# Fitting a Nanobody to a HicB Antitoxin

How does a binder cover exposed hydrophobic side chains while accommodating the charges around them? Our target, a bacterial type II toxin-antitoxin system HicB family antitoxin, poses this problem: its strands display isoleucine, phenylalanine and tryptophan beside a helical surface, with acidic residues nearby.

Target sequence: MNQYVVLFEINEQGHFGAWVPDLPGCISFGDTIEEAKRNIKEAIELHIEGLKAENLPVPGPTTHSGVLSVAV

Starting nanobody: QVQLQESGGGLVQPGGSLRLSCSASGSTSNIILMGWYRQALGKQRELVANIARMGAAYYIDSVKGRFTISRDNAKNMVYLQMNSLKPEDTAVYFCNAGVDLGGYGYPTEEYWGQGTQVTVSS

Here is the predicted structure of the unmutated complex.
Amino acid sequence: MNQYVVLFEINEQGHFGAWVPDLPGCISFGDTIEEAKRNIKEAIELHIEGLKAENLPVPGPTTHSGVLSVAV
Amino acid sequence: QVQLQESGGGLVQPGGSLRLSCSASGSTSNIILMGWYRQALGKQRELVANIARMGAAYYIDSVKGRFTISRDNAKNMVYLQMNSLKPEDTAVYFCNAGVDLGGYGYPTEEYWGQGTQVTVSS
């Protein structure tokens, strides 16, 4: 079971976009962060199925994430 | 570097259907997201639907169950099938392409078509 880092960003219209750095082009959206999380999970599954169907390698998760506090 | 051309707009009765097409040309290999936006007279342009390269699609609530987005990657085409049209769907519909120039996995540039008018008669 692979664990991929997912990044989220809210757009100008209030929709949450989600994408997966280790799976280029794996993108999804939702009206809430919870919806975007569900949708990107499905998008990851579809993306991996698509890569396998085309006999392409499935990139493993190599991205790590962290949150740092800095005084500015 | 990407040119988008829409077609398929027109005048239709409430409850009717239209199919919009968008053809992408130019440097299309970096397109990772395609979609449709619309702008009604006097309103802000809004997202309608988009679709990732591998087929993951998103729809705004007002069109769910009525509109279907699809893409043909070999032909660089995106389609919007619009069923059960309502007067509030009247707008100019724009094709949009998100391009990943740096290989970051998300769109860093956007390209727009000229728009196609959809009018749902009252």

Numbering is sequential along each chain, without an antibody scheme. All structures, and the effects of all sequence changes, are inferred by computation rather than measured. Each mutant is built on and compared with the incumbent, the best design so far. Swapped residues always belong to the binder.

## 1. Met54→Tyr

Met54→Tyr likely favors complex formation, according to the prediction. In CDR2, methionine rests against the target's helical His47, Gly50 and Leu51. Tyrosine keeps these contacts and adds packing and a hydrogen bond with target Glu54, although framework Arg45 loses its backbone hydrogen bond to target Gln13. A ring with a polar tip plausibly suits this partly greasy, partly charged patch. The mutant becomes the incumbent.

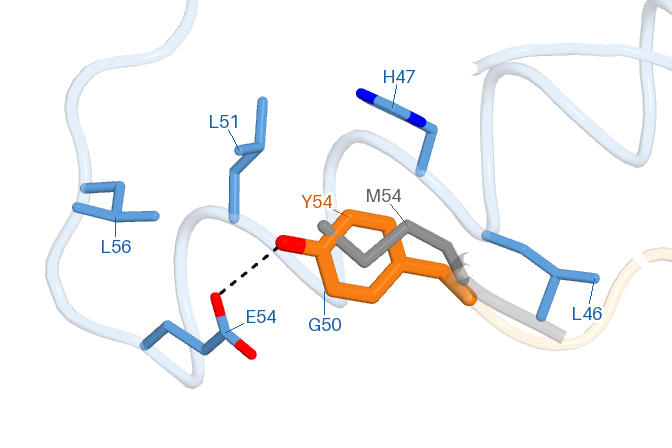
Met54→Tyr near target His47, Leu51 and Glu54, with the old side chain gray, the new one orange and target residues blue. In every panel, a dashed line is a polar contact in that particular model; a bond that most other predictions lack is treated as absent in the text.

## 2. Tyr58→Trp + Gly105→Thr

Our model suggests that this pair hinders recognition of the target. Tryptophan at CDR2 position 58 still covers target Phe29 and Gly30, but trades tyrosine's hydrogen bonds to target His15 and Asp31 for one to the Phe29 backbone. In CDR3, threonine leans on target Pro21 and Pro24, where glycine only skims the surface. Either added bulk could be responsible, and neither swap is kept.

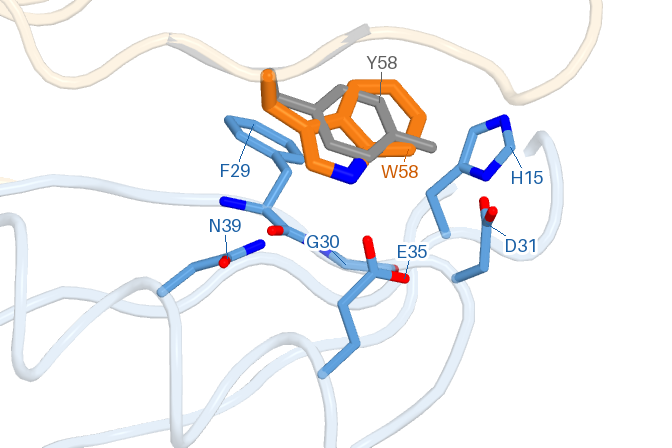
Tyr58→Trp beside target His15, Phe29, Gly30 and Asp31.

## 3. Asn50→Ser + Gly105→Trp

I'd call this pair a predicted loser for binding the target. Shortening CDR2 Asn50 nearly removes its contact with target Phe29, while Trp105 gains packing against target Trp19. The new contact may not repay the lost one, or the loop may need glycine's flexibility. The incumbent stands.

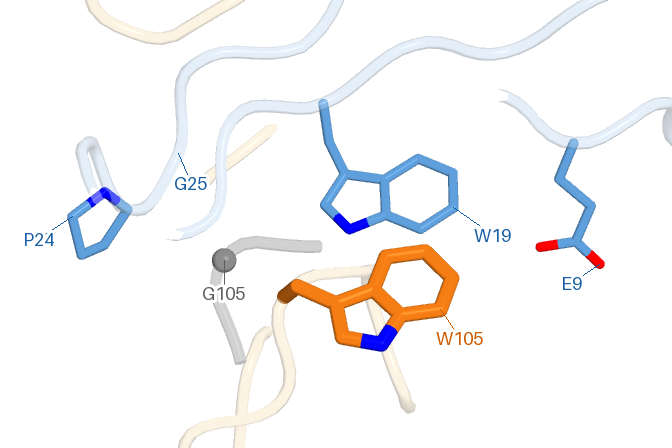
Gly105→Trp near target Trp19, Pro24 and Gly25.

## 4. Ile32→Val + Tyr58→Phe

Here's my read on this pair: probably a gain in predicted affinity. In CDR1, the smaller valine still meets target Gly25 and Ile27. Phe58 gives up tyrosine's hydrogen bonds but lies against target His15, Phe29, Gly30 and Asp31, so the ring seems to matter more than the hydroxyl. Binder Gly105 also gains a backbone-to-backbone hydrogen bond with target Gly25. Both swaps enter the incumbent, with the credit unresolved.

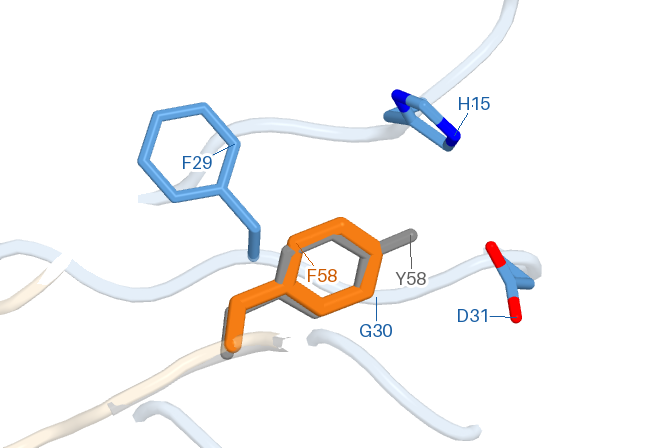
Tyr58→Phe against target His15, Phe29, Gly30 and Asp31.

## 5. Val32→Trp + Tyr54→Gly

These swaps likely disfavor complex formation, and the predicted loss is large. No reliable arrangement emerges, so we reason from the old contacts. Tryptophan may crowd target Gly25 and Ile27, while glycine removes the whole side chain that lies along the target helix. Both are discarded.

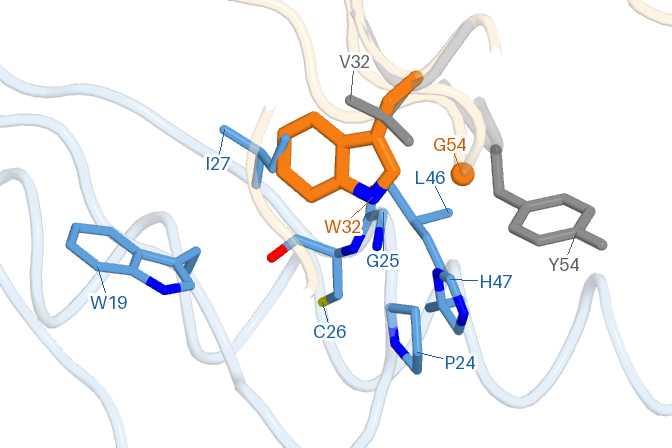
Val32→Trp + Tyr54→Gly, laid onto the earlier pose, near target Gly25, Ile27 and His47.

## 6. Pro107→Asn

Our model suggests that Pro107→Asn severely hinders recognition of the target. This CDR3 proline sits against target Ile27, whereas asparagine finds no consistent partner, and the bond from binder Gly105 to target Gly25 disappears. Proline probably supplies both a nonpolar surface and a backbone restraint that positions its neighbors. It stays.

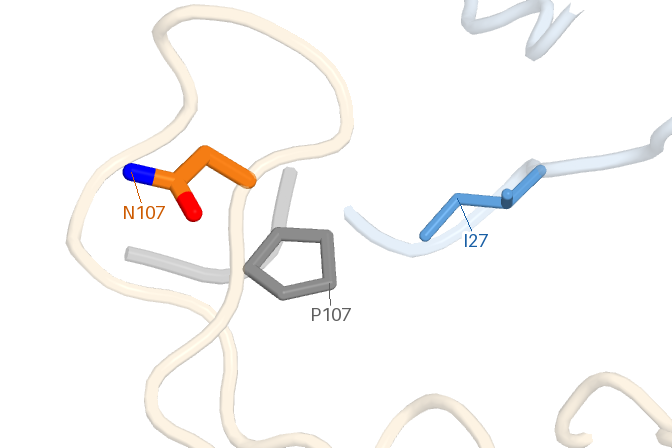
Pro107→Asn beside target Ile27.

## 7. Phe58→Lys + Gly105→Phe

I'd call this pair a heavy loser for predicted binding. The nanobody shifts: Lys58 leaves the ring's strand patch for a salt bridge with target Glu42, and Phe105 merely grazes target Glu9. Binder Asp100 and Thr108 find new contacts, but Asn50 loses target Phe29 and Tyr54 loses its hydrogen bond. The new interactions apparently cannot replace the old ones, and the incumbent remains.

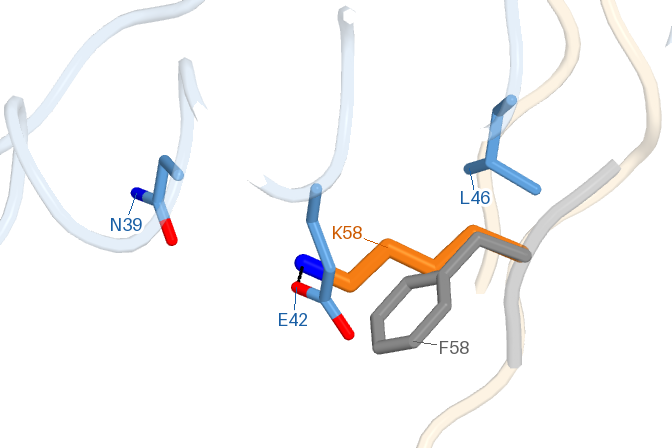
Phe58→Lys near target Asn39, Glu42 and Leu46, with the old binder laid onto the new pose.

## 8. Phe58→Leu + Gly105→Leu

My read on these leucines: probably a large loss in modelled affinity. The complex cannot be placed with confidence. Leucine is hydrophobic but lacks the flat face that Phe58 presents to target Phe29 and Gly30, and a side chain at 105 may disturb the backbone bond to target Gly25. Neither swap survives.

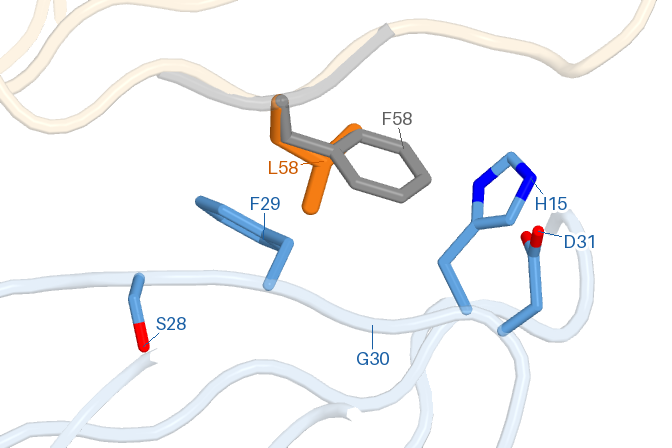
Phe58→Leu, laid onto the earlier pose, near target His15, Phe29 and Gly30.

## 9. Tyr54→Glu + Ala56→Asn

This pair is predicted to disfavor complex formation strongly. No dependable pose is found. Glutamate would bring a negative charge toward the target's own Glu54, and asparagine would put a larger, polar group where CDR2 Ala56 meets target Ala43. Either could spoil the fit against the helix, and both are dropped.

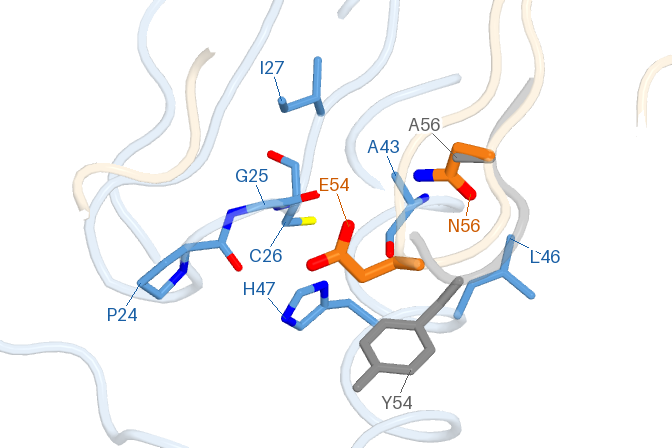
Tyr54→Glu + Ala56→Asn, laid onto the earlier pose, near target Ala43, Leu46 and His47.

## 10. Tyr104→Phe

Our model suggests that Tyr104→Phe has little effect on recognition of the target. Both rings at this CDR3 position only brush target Trp19 and Pro21, so the hydroxyl seems to have no important job. The incumbent keeps tyrosine.

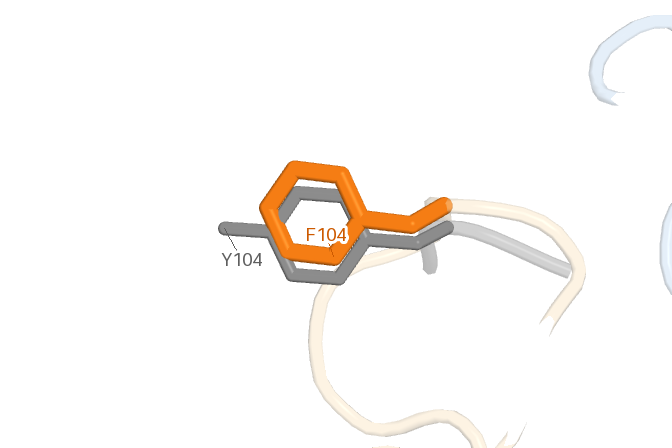
Tyr104→Phe, with no target residue close enough to draw.

## 11. Tyr54→Gly + Phe58→Tyr

I'd expect this pair to be a major loser for binding the target. It yields no trustworthy pose. Tyr58 is accommodated in earlier designs, so suspicion falls on stripping away the helix contacts at 54, though that swap is not tested alone. The incumbent is unchanged.

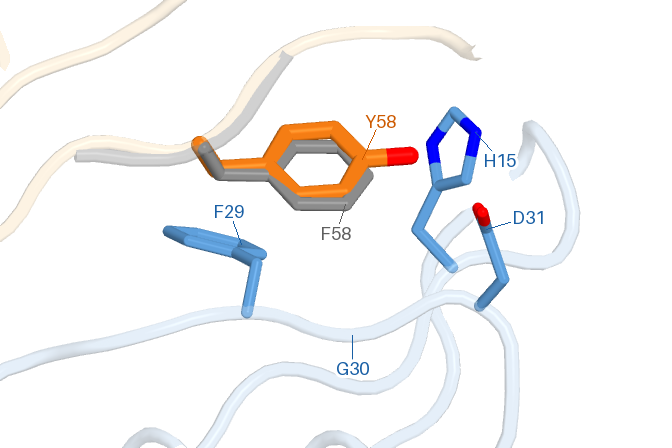
Phe58→Tyr, laid onto the earlier pose, beside target His15, Phe29 and Asp31.

## 12. Tyr104→Leu + Tyr106→Lys

Here's my read on these CDR3 swaps: probably a gain in computed affinity. Leu104, like tyrosine, stays at the fringe of target Trp19 and Pro21. Lys106 preserves its predecessor's packing on target Trp19 and adds a salt bridge to target Glu9. Lysine's hydrocarbon stem and charged tip offer an attractive explanation, but leucine may contribute too. Both are carried forward.

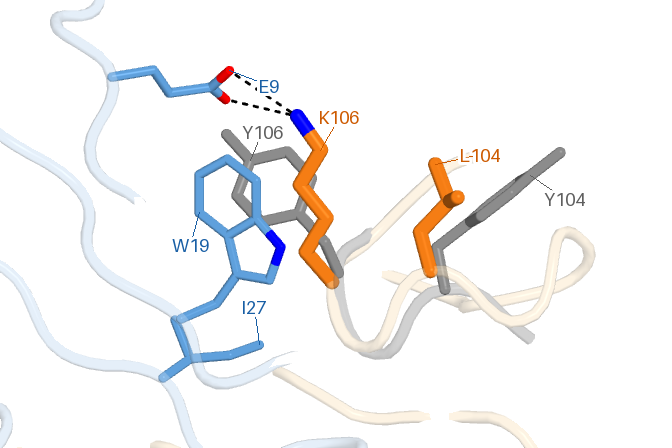
Tyr104→Leu + Tyr106→Lys near target Glu9, Trp19 and Ile27.

## 13. Ala52→Arg + Phe58→Trp

This pair likely disfavors complex formation, by a wide predicted margin. The binding geometry is left uncertain. CDR2 Ala52 lies against target Ile27, an unpromising place for a long, charged arginine, and tryptophan may be too broad for the patch at target Phe29 and Gly30. We retain neither.

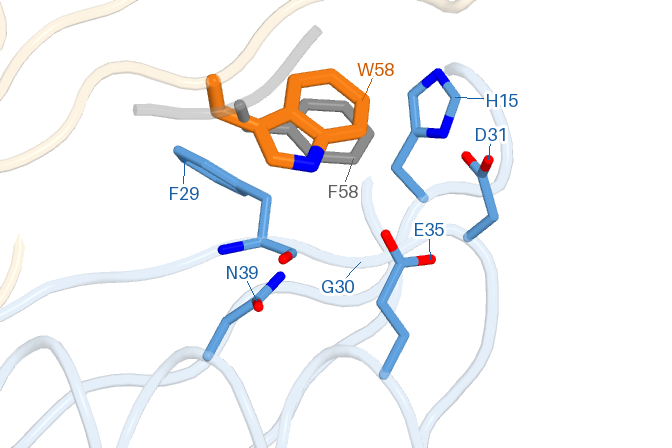
Phe58→Trp near target His15, Phe29, Gly30 and Asp31.

## 14. Leu104→Asn

Our model suggests that Leu104→Asn hinders recognition of the target. Both residues make only glancing contact with target Trp19 and Pro21, so direct packing does not explain the loss. However, neighboring Gly105 loses its backbone bond to target Gly25, hinting that a larger, more hydrophobic residue at 104 helps shape the loop. Leucine stays.

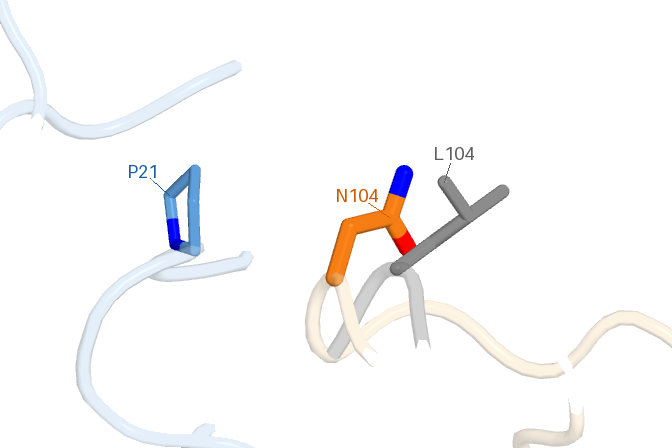
Leu104→Asn near target Pro21.

## 15. Pro107→Gly

I'd call Pro107→Gly a big loser for binding the target, as modelled. The nanobody adopts a different pose, with glycine off target Ile27 and just skimming target Glu9 and Trp19. As with asparagine, removing the ring probably costs both packing and rigidity. The incumbent keeps proline.

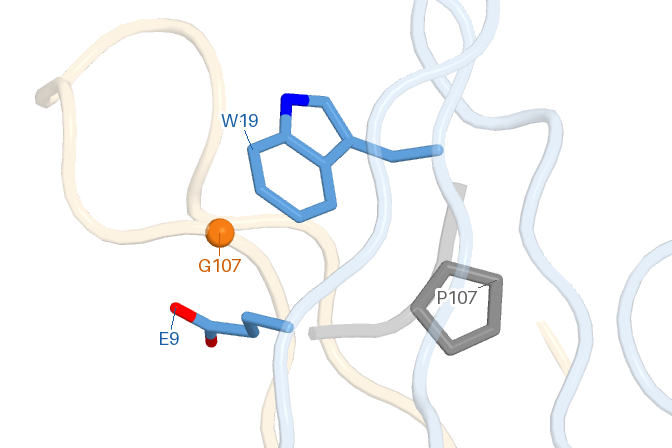
Pro107→Gly near target Glu9 and Trp19, with the old binder laid onto the new pose.

## 16. Leu33→Val + Tyr54→Asn

My read here: probably a steep loss in predicted affinity. No convincing pose results. Valine shortens the CDR1 side chain spanning target Ile27 and Phe29, while asparagine lacks tyrosine's surface and reach along the helix. Either could explain the drop, and neither is adopted.

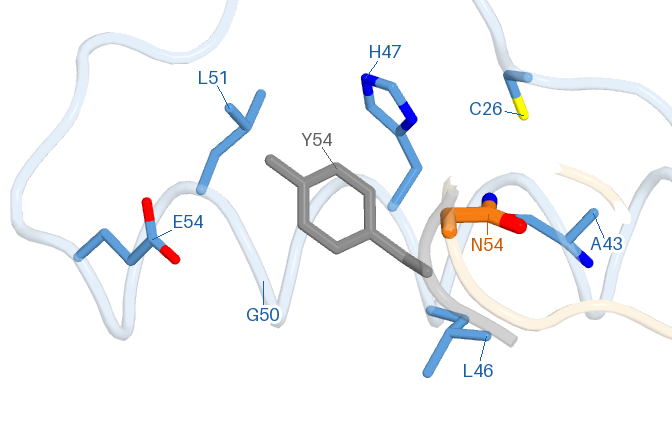
Tyr54→Asn near target His47, Gly50, Leu51 and Glu54.

## What this target wants

The best design carries Ile32→Val + Met54→Tyr + Tyr58→Phe + Tyr104→Leu + Tyr106→Lys. Its predicted binding is far better than the starting nanobody's, though the modelled interface is only moderately confident.

Final nanobody: QVQLQESGGGLVQPGGSLRLSCSASGSTSNIVLMGWYRQALGKQRELVANIARYGAAFYIDSVKGRFTISRDNAKNMVYLQMNSLKPEDTAVYFCNAGVDLGGLGKPTEEYWGQGTQVTVSS

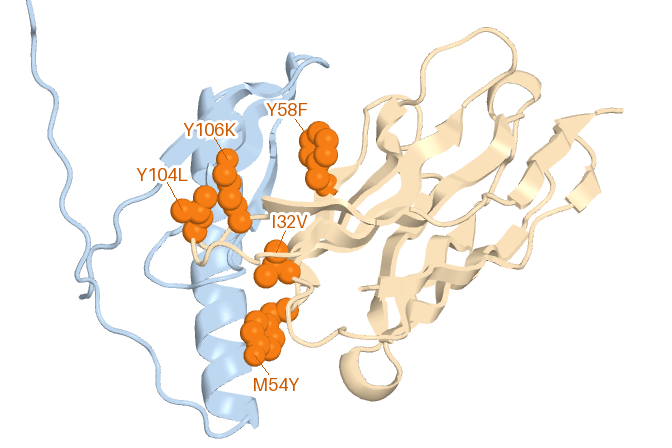
The final complex, with the target pale blue, the binder pale orange and side chains that differ from the start as orange spheres.

The predictions favor compact, mostly nonpolar side chains around target Ile27 and Phe29, supplied by binder Val32, Leu33, Asn50, Ala52 and Pro107. They favor a phenyl ring at 58 over target Phe29 and Gly30, and tyrosine at 54 along the helix, with little Ala56 alongside. In CDR3, they favor proline at 107, a hydrophobic residue at 104, and glycine at 105, whose backbone bonds to target Gly25.

Positive charge fits where it meets an acid without displacing packing: binder Lys106 pairs with target Glu9, Arg53 with target Glu54, and Lys64 with target Asp31 and Glu35.

The predictions argue against replacing Pro107 or putting a small polar residue at 104. With less certainty, because these swaps come in pairs, they also discourage bulk at 32, 52 or 105, small or acidic residues at 54, and leucine, lysine or tryptophan at 58.